# Shaping a minibinder for an anti-sigma factor antagonist

An arginine stands out on one helix of the target, an anti-sigma factor antagonist from Actinomadura. In the starting model, a 77-residue minibinder meets it with acidic side chains and a leucine. All structures and binding changes described here are computed, not measured.

Target sequence: MTVQVTDLDGYALVTATGSIDYHTHQLLADHLDRAVEATRLAVIVDMTHVDFCDSSGLNALARAYRHTQARGTSLIATGLQDRVQRVFTITGLGHGVHVLPDIHTAVRWLETGTRSPA

Starting binder: MLSVKEFIEIAKEIRAGRSEHGLYVFIFHMEHSKNPKVAEIGKRYLDRYEEEGISNYEDEMEMLEEVLAELEELKNN

The two are predicted to dock like this:
């Protein structure tokens, strides 16, 4: 599994590839924590190439979401494959983490939604 | 939307090793419940989970038993 973080103007893109499981979830969690601290608007997690996500991976995402809420920012997940989407639905993770189809949509959503103060 | 009874059943499945939830995500699900009593329990245990640095199976199962007990008490009221 690999994770890359790209800093963009006002948001961070975290790109994960492979399986998120007991052996790899801490790598994702560490990168998410760094991204949350570096961003002012949102963290986008691109999961297009993530083919598996177990409870440890879901835990990492849920914790990242709570960290964004503490800072007044957002966590967006994009590119969920069918299996991962089902797990998001079953566990209720999508009630917090905002799910959008792709990075382009997420960026557009941020550009439209972030111009208005809360 | 999950009822208190449904949350109890999920907690029992987690205890038995048969659920796709882990404890943290389960409590996260509770915190986002439209039932304010369930949401209050979820928020309180999520805050404790973070504060105590829960990181191993034994501590998770111990906390799960506390959450389940609170859910059972809630069901009976």
């Amino acid at each position: 599994m690999t994770v890359q973080v790209t800093d963009l103007d006002g948001y961070a893109l975290v790109t994960a590839t492979g399986s998120i499981d007991y052996h790899t979830h801490q790598l994702l969690a560490d990168h998410l924590d760094r991204a949350v601290e570096a961003t002012r608007l949102a963290v986008i997690v691109d999961m297009t190439h993530v083919d598996f996500c177990d409870s440890s991976g879901l835990n990492a995402l849920a914790r990242a979401y709570r960290h964004t809420q503490a800072r007044g920012t957002s966590l967006i997940a994009t590119g969920l494959q069918d299996r991962v989407q089902r797990v998001f639905t079953i566990t209720g993770l999508g009630h917090g983490v905002h799910v959008l189809p792709d990075i382009h949509t997420a960026v557009r959503w941020l550009e439209t939604g972030t111009r208005s103060p809360a | 939307m999950l009822s208190v009874k449904e949350f109890i059943e999920i907690a029992k499945e987690i205890r038995a090793g048969r659920s796709e939830h882990g404890l943290y995500v389960f409590i996260f699900h509770m915190e986002h419940s439209k039932n304010p009593k369930v949401a209050e329990i979820g928020k309180r245990y999520l805050d404790r989970y973070e504060e105590e640095g829960i990181s191993n199976y034994e501590d998770e199962m111990e906390m799960l038993e506390e959450v389940l007990a609170e859910l059972e008490e809630l069901k009976n009221n």

Swaps are always in the binder. Each design is built on and compared with the current lead, which at first is the starting binder.

## Design 1

Q: What does His21→Phe + His32→Tyr do?

A: Predicted affinity is lower. His21, in a binder loop, rests on the target's Thr91, while His32, on binder helix 2, touches the target's His95. Both replacements are larger aromatic rings, but the variant has no reliable bound structure to show where they go.

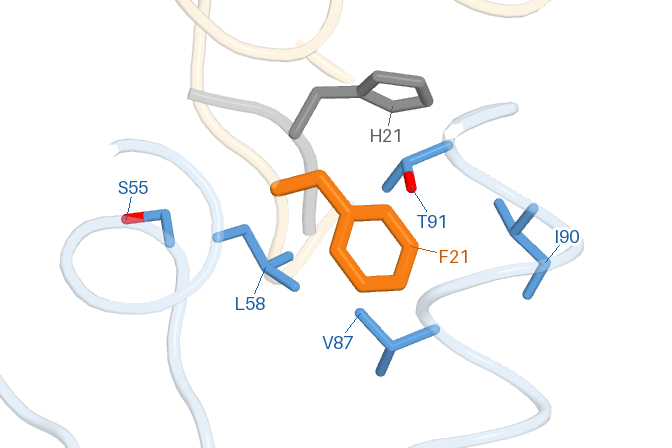
His21→Phe near target Leu58, Ile90 and Thr91, with the old side chain gray, the new one orange and target residues blue, as in all close-ups. Only one of the repeated predictions is pictured each time, with dashes for its possible hydrogen bonds; the description keeps to bonds found in a majority of the models.

## Design 2

Q: How does Val25→Ala + Glu31→Asp fare?

A: It lowers predicted affinity. On helix 2, Val25 sits against target Leu58 and Thr91, and Glu31 forms a salt bridge with target Arg66. Shortening both may leave a nonpolar gap and pull the charge out of reach, though the new pose is too uncertain to tell.

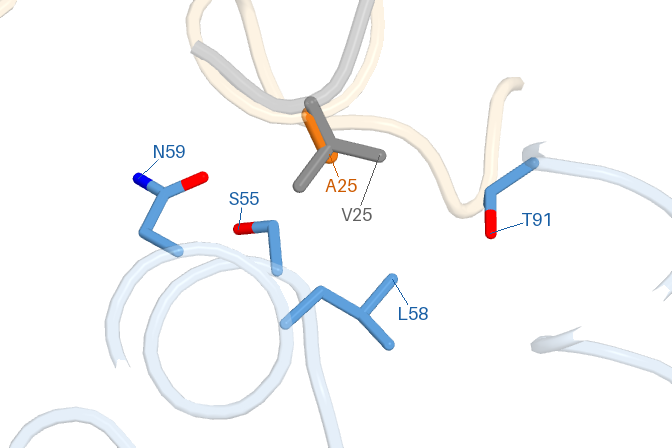
Val25→Ala beside target Leu58, Asn59 and Thr91.

## Design 3

Q: What follows from His29→Arg + Glu50→Asp + Glu60→Asn?

A: Predicted affinity is about the same, so the lead stays. Arg29 still touches target Thr91 but lacks the histidine's hydrogen bond to that backbone and its contact with target Gly92. On helix 3, Asp50 pairs with target Arg63 and Arg66, where glutamate reaches only Arg63. These changes may offset each other. Binder position 60 makes no lasting contact either way.

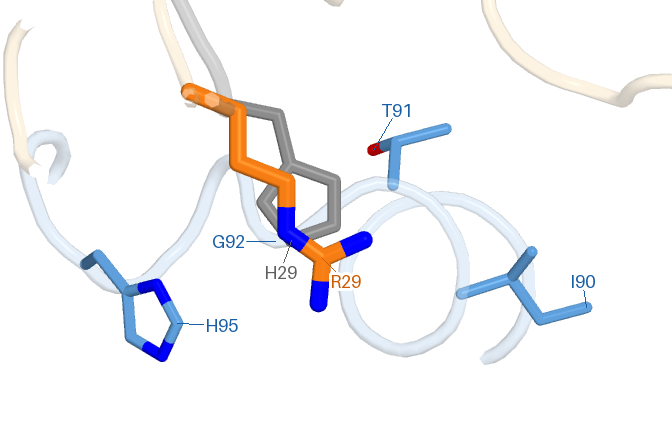
His29→Arg with target Ile90, Thr91, Gly92 and His95.

## Design 4

Q: What about Glu20→Pro + Lys34→Glu + Glu50→Asp?

A: Predicted affinity hardly moves, and the swaps are dropped. In the binder's loops, Pro20 only grazes target Ser55 and Ile90, and position 34 stays clear of the target. Asp50 again bridges target Arg63 and Arg66, so an added salt bridge need not bring a net gain.

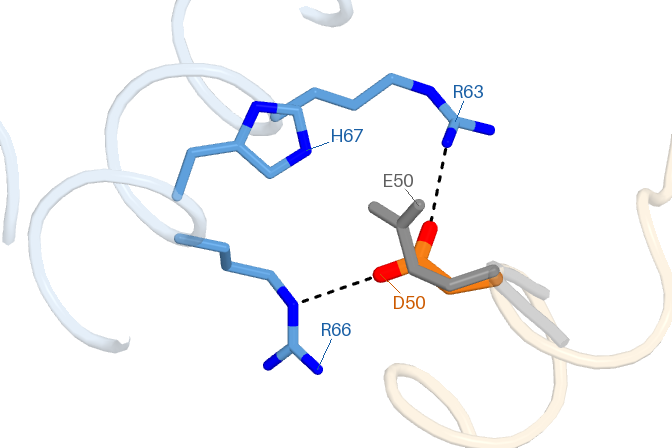
Glu50→Asp near target Arg63, Arg66 and His67.

## Design 5

Q: Where does Phe28→Leu + Glu50→Asp leave the binder?

A: Predicted affinity falls, and no dependable pose emerges. Phe28, on helix 2, lies against target Ala62, Tyr65 and Leu93. Since Asp50 is tolerated in designs 3 and 4, leucine is the likelier cause: it is smaller and has no flat ring to cover this patch.

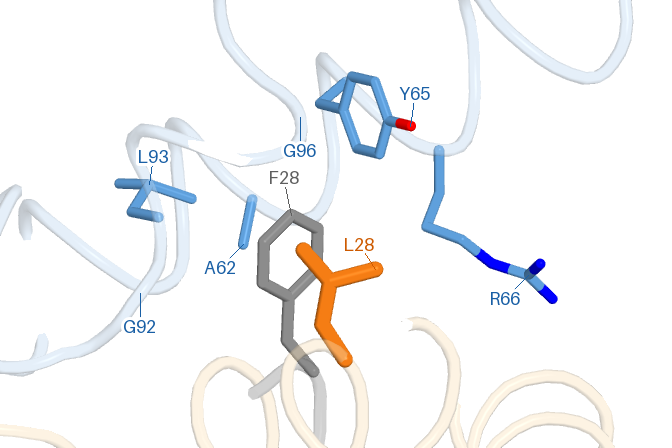
Phe28→Leu among target Ala62, Tyr65 and Leu93.

## Design 6

Q: What is the effect of His21→Tyr + Tyr24→Glu?

A: The pair has lower predicted affinity. Tyr24, on helix 2, spreads across target Asn59, Ala62 and Arg63. Glutamate could complement the arginine's charge, but it gives up the ring's broad surface. With the pose unresolved, that loss cannot be separated from the larger ring at binder position 21.

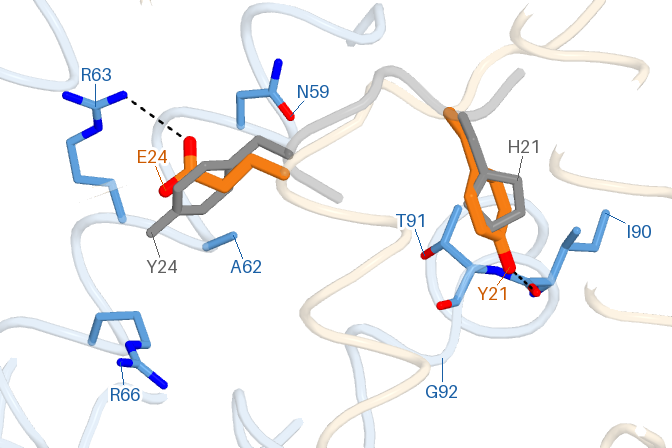
His21→Tyr + Tyr24→Glu with target Asn59, Ala62, Arg63 and Thr91.

## Design 7

Q: How does Phe28→Trp + His29→Arg + His32→Met compare?

A: Predicted affinity is higher, and this becomes the current lead. Trp28 keeps the phenylalanine's contacts and extends to target Gly92 and Gly96, whose lack of side chains plausibly leaves room for it. Arg29 hydrogen-bonds to the target backbone at Ile90 as well as Thr91, and Met32 leans on target Tyr65 instead of His95. Credit belongs to the set.

Elsewhere in the binder, Glu20 settles against target Ile90, Glu50 now pairs with target Arg66, and Lys43 comes near that same arginine despite their like charges.

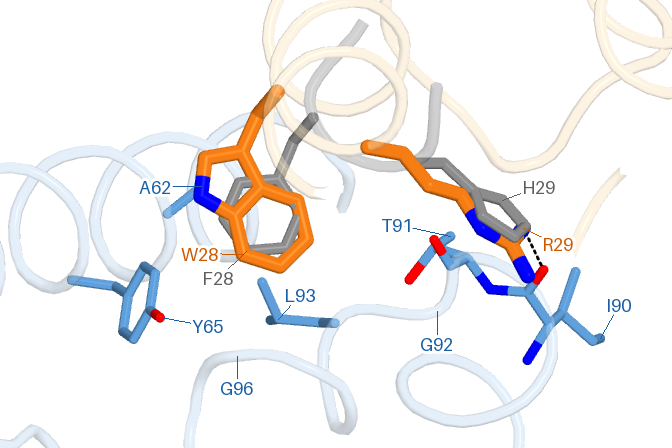
Phe28→Trp + His29→Arg with target Tyr65, Ile90, Thr91, Leu93 and Gly96.

## Design 8

Q: What happens with His21→Tyr + Trp28→Phe + Met32→His?

A: Predicted affinity is much lower. Two of the lead's new residues are reversed, removing the tryptophan that reaches the target's glycines and the methionine against target Tyr65. That may explain the drop, but Tyr21 could also contribute, and the binder cannot be placed reliably.

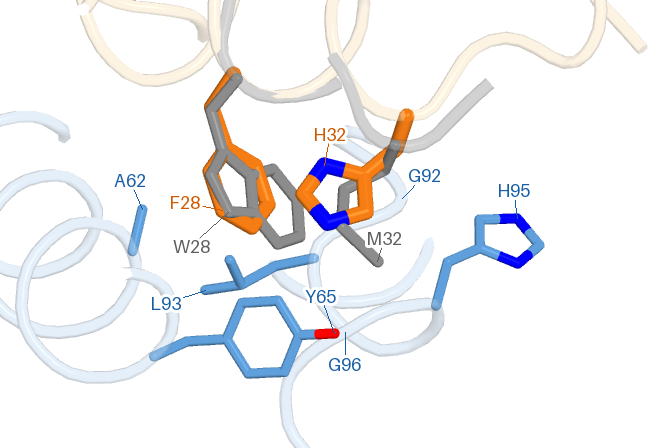
Trp28→Phe + Met32→His near target Tyr65, Gly92, His95 and Gly96.

## Design 9

Q: What comes of Tyr24→Asn + Leu46→Tyr + Glu50→Asp?

A: Predicted affinity drops steeply. Asparagine offers far less surface than the Tyr24 ring, and a tyrosine may crowd the spot where Leu46, on helix 3, lies against target Arg66. Without a trustworthy pose both ideas are inferences. Asp50 is less suspect, having been tolerated before.

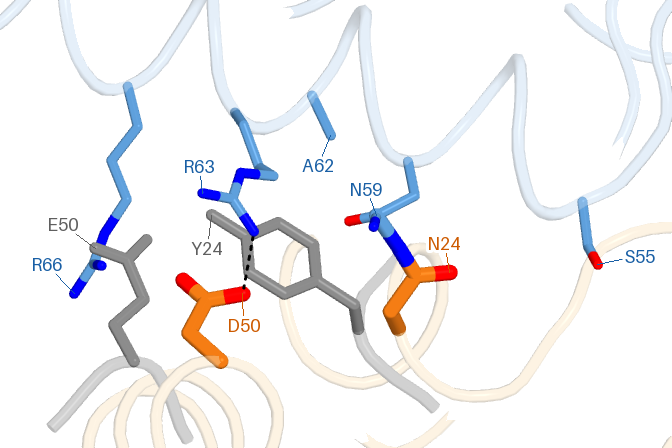
Tyr24→Asn + Glu50→Asp facing target Asn59, Ala62, Arg63 and Arg66.

## Design 10

Q: How does the lead respond to Glu20→Asp + Trp28→Phe + Glu50→Ser?

A: Its predicted affinity is far lower, and the pose is uncertain. Every side chain shrinks. Asp20 may fall short of target Ile90, Phe28 offers less ring surface, and uncharged Ser50 cannot form a salt bridge with target Arg66. Losing the tryptophan is the feature shared with design 8.

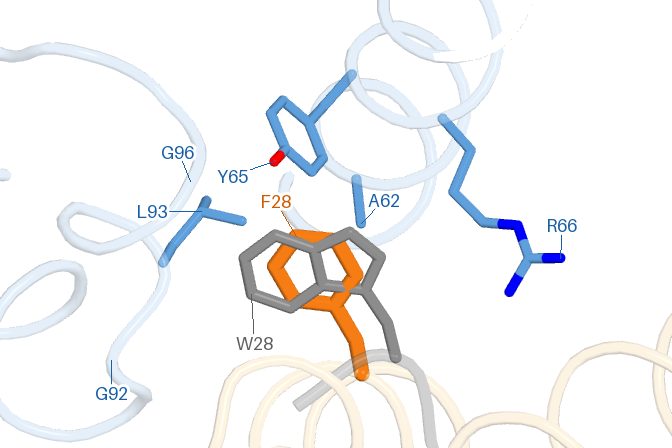
Trp28→Phe with target Ala62, Tyr65, Leu93 and Gly96.

## Design 11

Q: What does His21→Phe + Gly22→Ser bring?

A: Much higher predicted affinity, making this the current lead. Phe21 rests on target Thr91 as histidine did, and its nonpolar ring may suit the threonine's methyl group. Where Gly22 only brushed target Ser55, Ser22 hydrogen-bonds to target Asn59, and it may also steady the loop.

Along helix 2, Trp28 gains a hydrogen bond to the target's Ala62 backbone and Met32 reaches target His95, while Arg29 loses its bond to target Ile90 and its packing against Thr91. Phe21 also appears in design 1, so its value seems to depend on the residues around it.

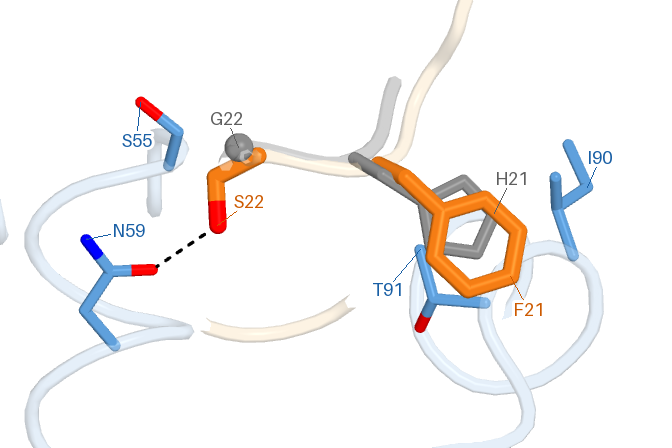
His21→Phe + Gly22→Ser beside target Ser55, Asn59, Ile90 and Thr91.

## Design 12

Q: How does Tyr24→Trp + Leu46→Ile + Glu50→Asn turn out?

A: Predicted affinity is sharply lower, with no convincing pose. Tryptophan may not fit the tyrosine's place across target Asn59, Ala62 and Arg63. Beside target Arg66, isoleucine changes the leucine's shape and asparagine removes a complementary charge. Any of these could be responsible.

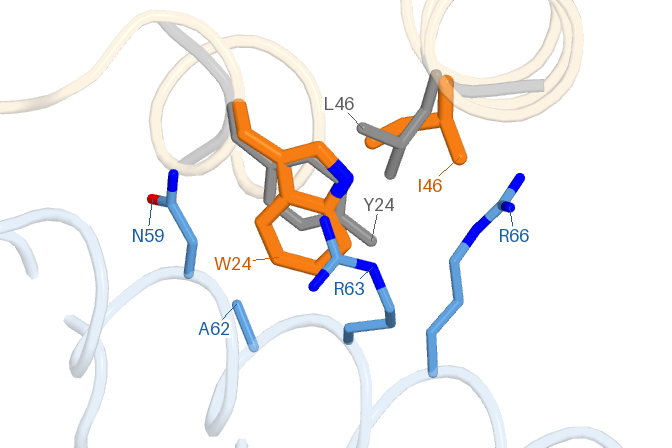
Tyr24→Trp + Leu46→Ile, laid onto the earlier design's pose, near target Asn59, Ala62, Arg63 and Arg66.

## Design 13

Q: What changes with Met1→Asn + Met32→Tyr?

A: Predicted affinity is essentially unchanged, and the lead stands. The binder's first residue has no steady contact in either form. Tyr32 keeps the contact with target Tyr65 but lets go of His95, suggesting that a ring and a flexible nonpolar chain serve about equally here.

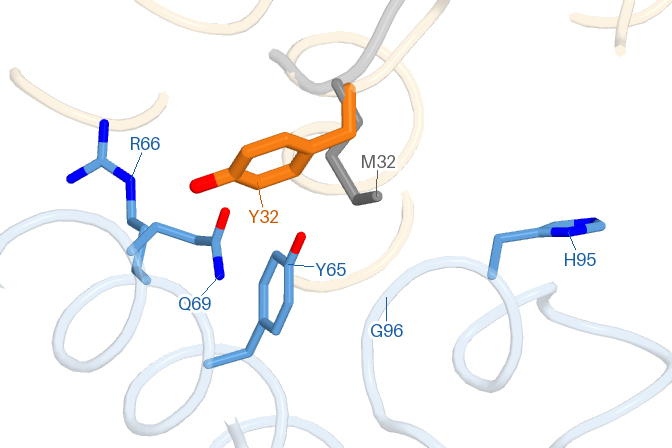
Met32→Tyr near target Tyr65, His95 and Gly96.

## Design 14

Q: What results from Phe21→His + Val25→Ile + Trp28→Phe?

A: A large fall in predicted affinity. Phe28 touches target Arg66 but lacks the tryptophan's reach to target Gly96 and its hydrogen bond to the Ala62 backbone, which a phenyl ring cannot donate. His21 gains a hydrogen bond to the target's Thr91 backbone as Arg29 loses its own. Ile25 adds target Asn59 and Thr91 to the valine's Leu58 contact, yet the wider reach does not rescue the design. Every return to Phe28 accompanies a large loss, though always alongside other swaps.

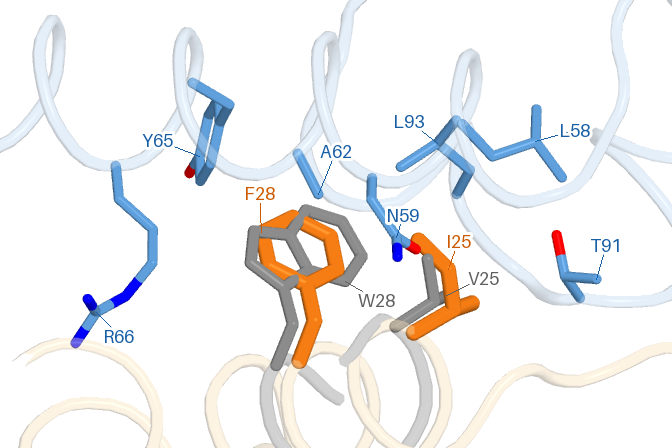
Trp28→Phe + Val25→Ile with target Leu58, Ala62, Tyr65, Thr91 and Leu93.

## Design 15

Q: Where does Ile27→Leu + Met32→Tyr + Glu50→Asp land?

A: Predicted affinity rises, and all three swaps pass into the current lead. Asp50 bridges target Arg63 and Arg66, where glutamate holds only Arg66. Tyr32 lies against target Tyr65 and leaves His95, while position 27, on helix 2, has no lasting target contact before or after. Binder Val25 regains target Thr91, and Trp28 loses its backbone hydrogen bond.

The added salt bridge is a plausible contributor, but Asp50 and Tyr32 each appear in earlier designs with no gain, so the contacts do not settle the cause.

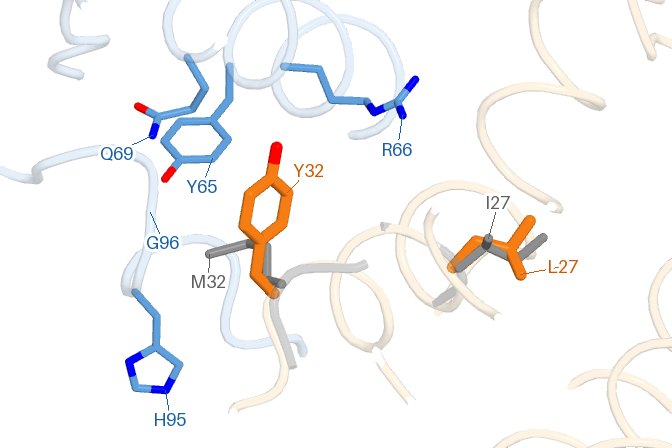
Met32→Tyr + Ile27→Leu with target Tyr65, Gln69 and His95.

## Design 16

Q: What do we get from Phe21→Tyr + Ser22→Asp + Asp50→Glu?

A: Predicted affinity is far lower. Tyr21 adds hydrogen bonds to the target backbone at Ile90 and Thr91, Asp22 keeps the bond to target Asn59, and Glu50 retains target Arg66 but loses Arg63. The contacts alone do not explain so large a drop. One possibility is that shedding water from the new hydroxyl and charge costs more than their bonds repay.

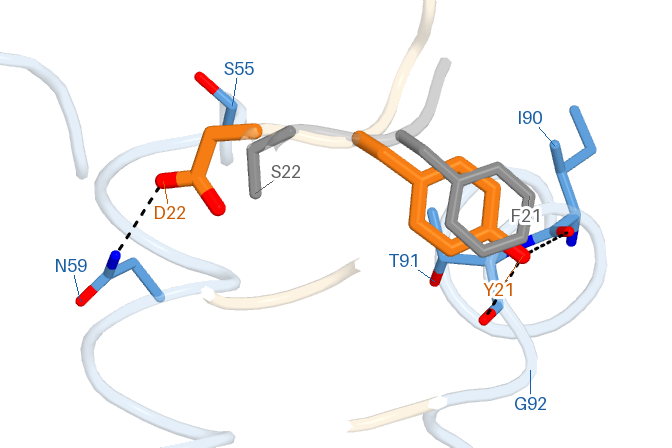
Phe21→Tyr + Ser22→Asp beside target Asn59, Ile90 and Thr91.

## What this target wants

The best binder overall is design 15, which also carries swaps from designs 7 and 11. Its modelled interface is confident, and its predicted affinity is much higher than the starting binder's.

Final binder: MLSVKEFIEIAKEIRAGRSEFSLYVFLWRMEYSKNPKVAEIGKRYLDRYDEEGISNYEDEMEMLEEVLAELEELKNN

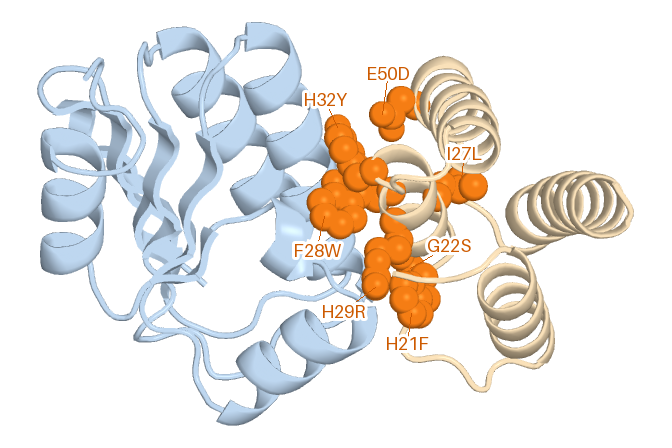
The final complex, with the target pale blue, the binder pale orange and side chains that differ from the start as orange spheres.

The predictions favor a large aromatic residue at binder position 28, where tryptophan covers target Ala62, Tyr65, Leu93 and Gly96. Beside it, they favor keeping Tyr24 across target Asn59, Ala62 and Arg63, and Val25 against target Leu58 and Thr91. Binder position 32 accepts methionine or tyrosine against target Tyr65.

In the binder loop, the preferred pair is nonpolar Phe21 on target Thr91 and small, neutral Ser22 bonded to target Asn59. Binder Arg29 supplies a hydrogen bond to the Thr91 backbone. Around target Arg66, the predictions favor the binder's acidic Glu31, Asp47 and Asp50, with Leu46 alongside and Asp50 also reaching target Arg63.

On the binder, the models argue against shrinking positions 25 and 28, replacing Tyr24 or Leu46, putting tyrosine at 21, and neutralizing position 50. Each warning rests on combined swaps, so it describes a trend rather than an isolated effect.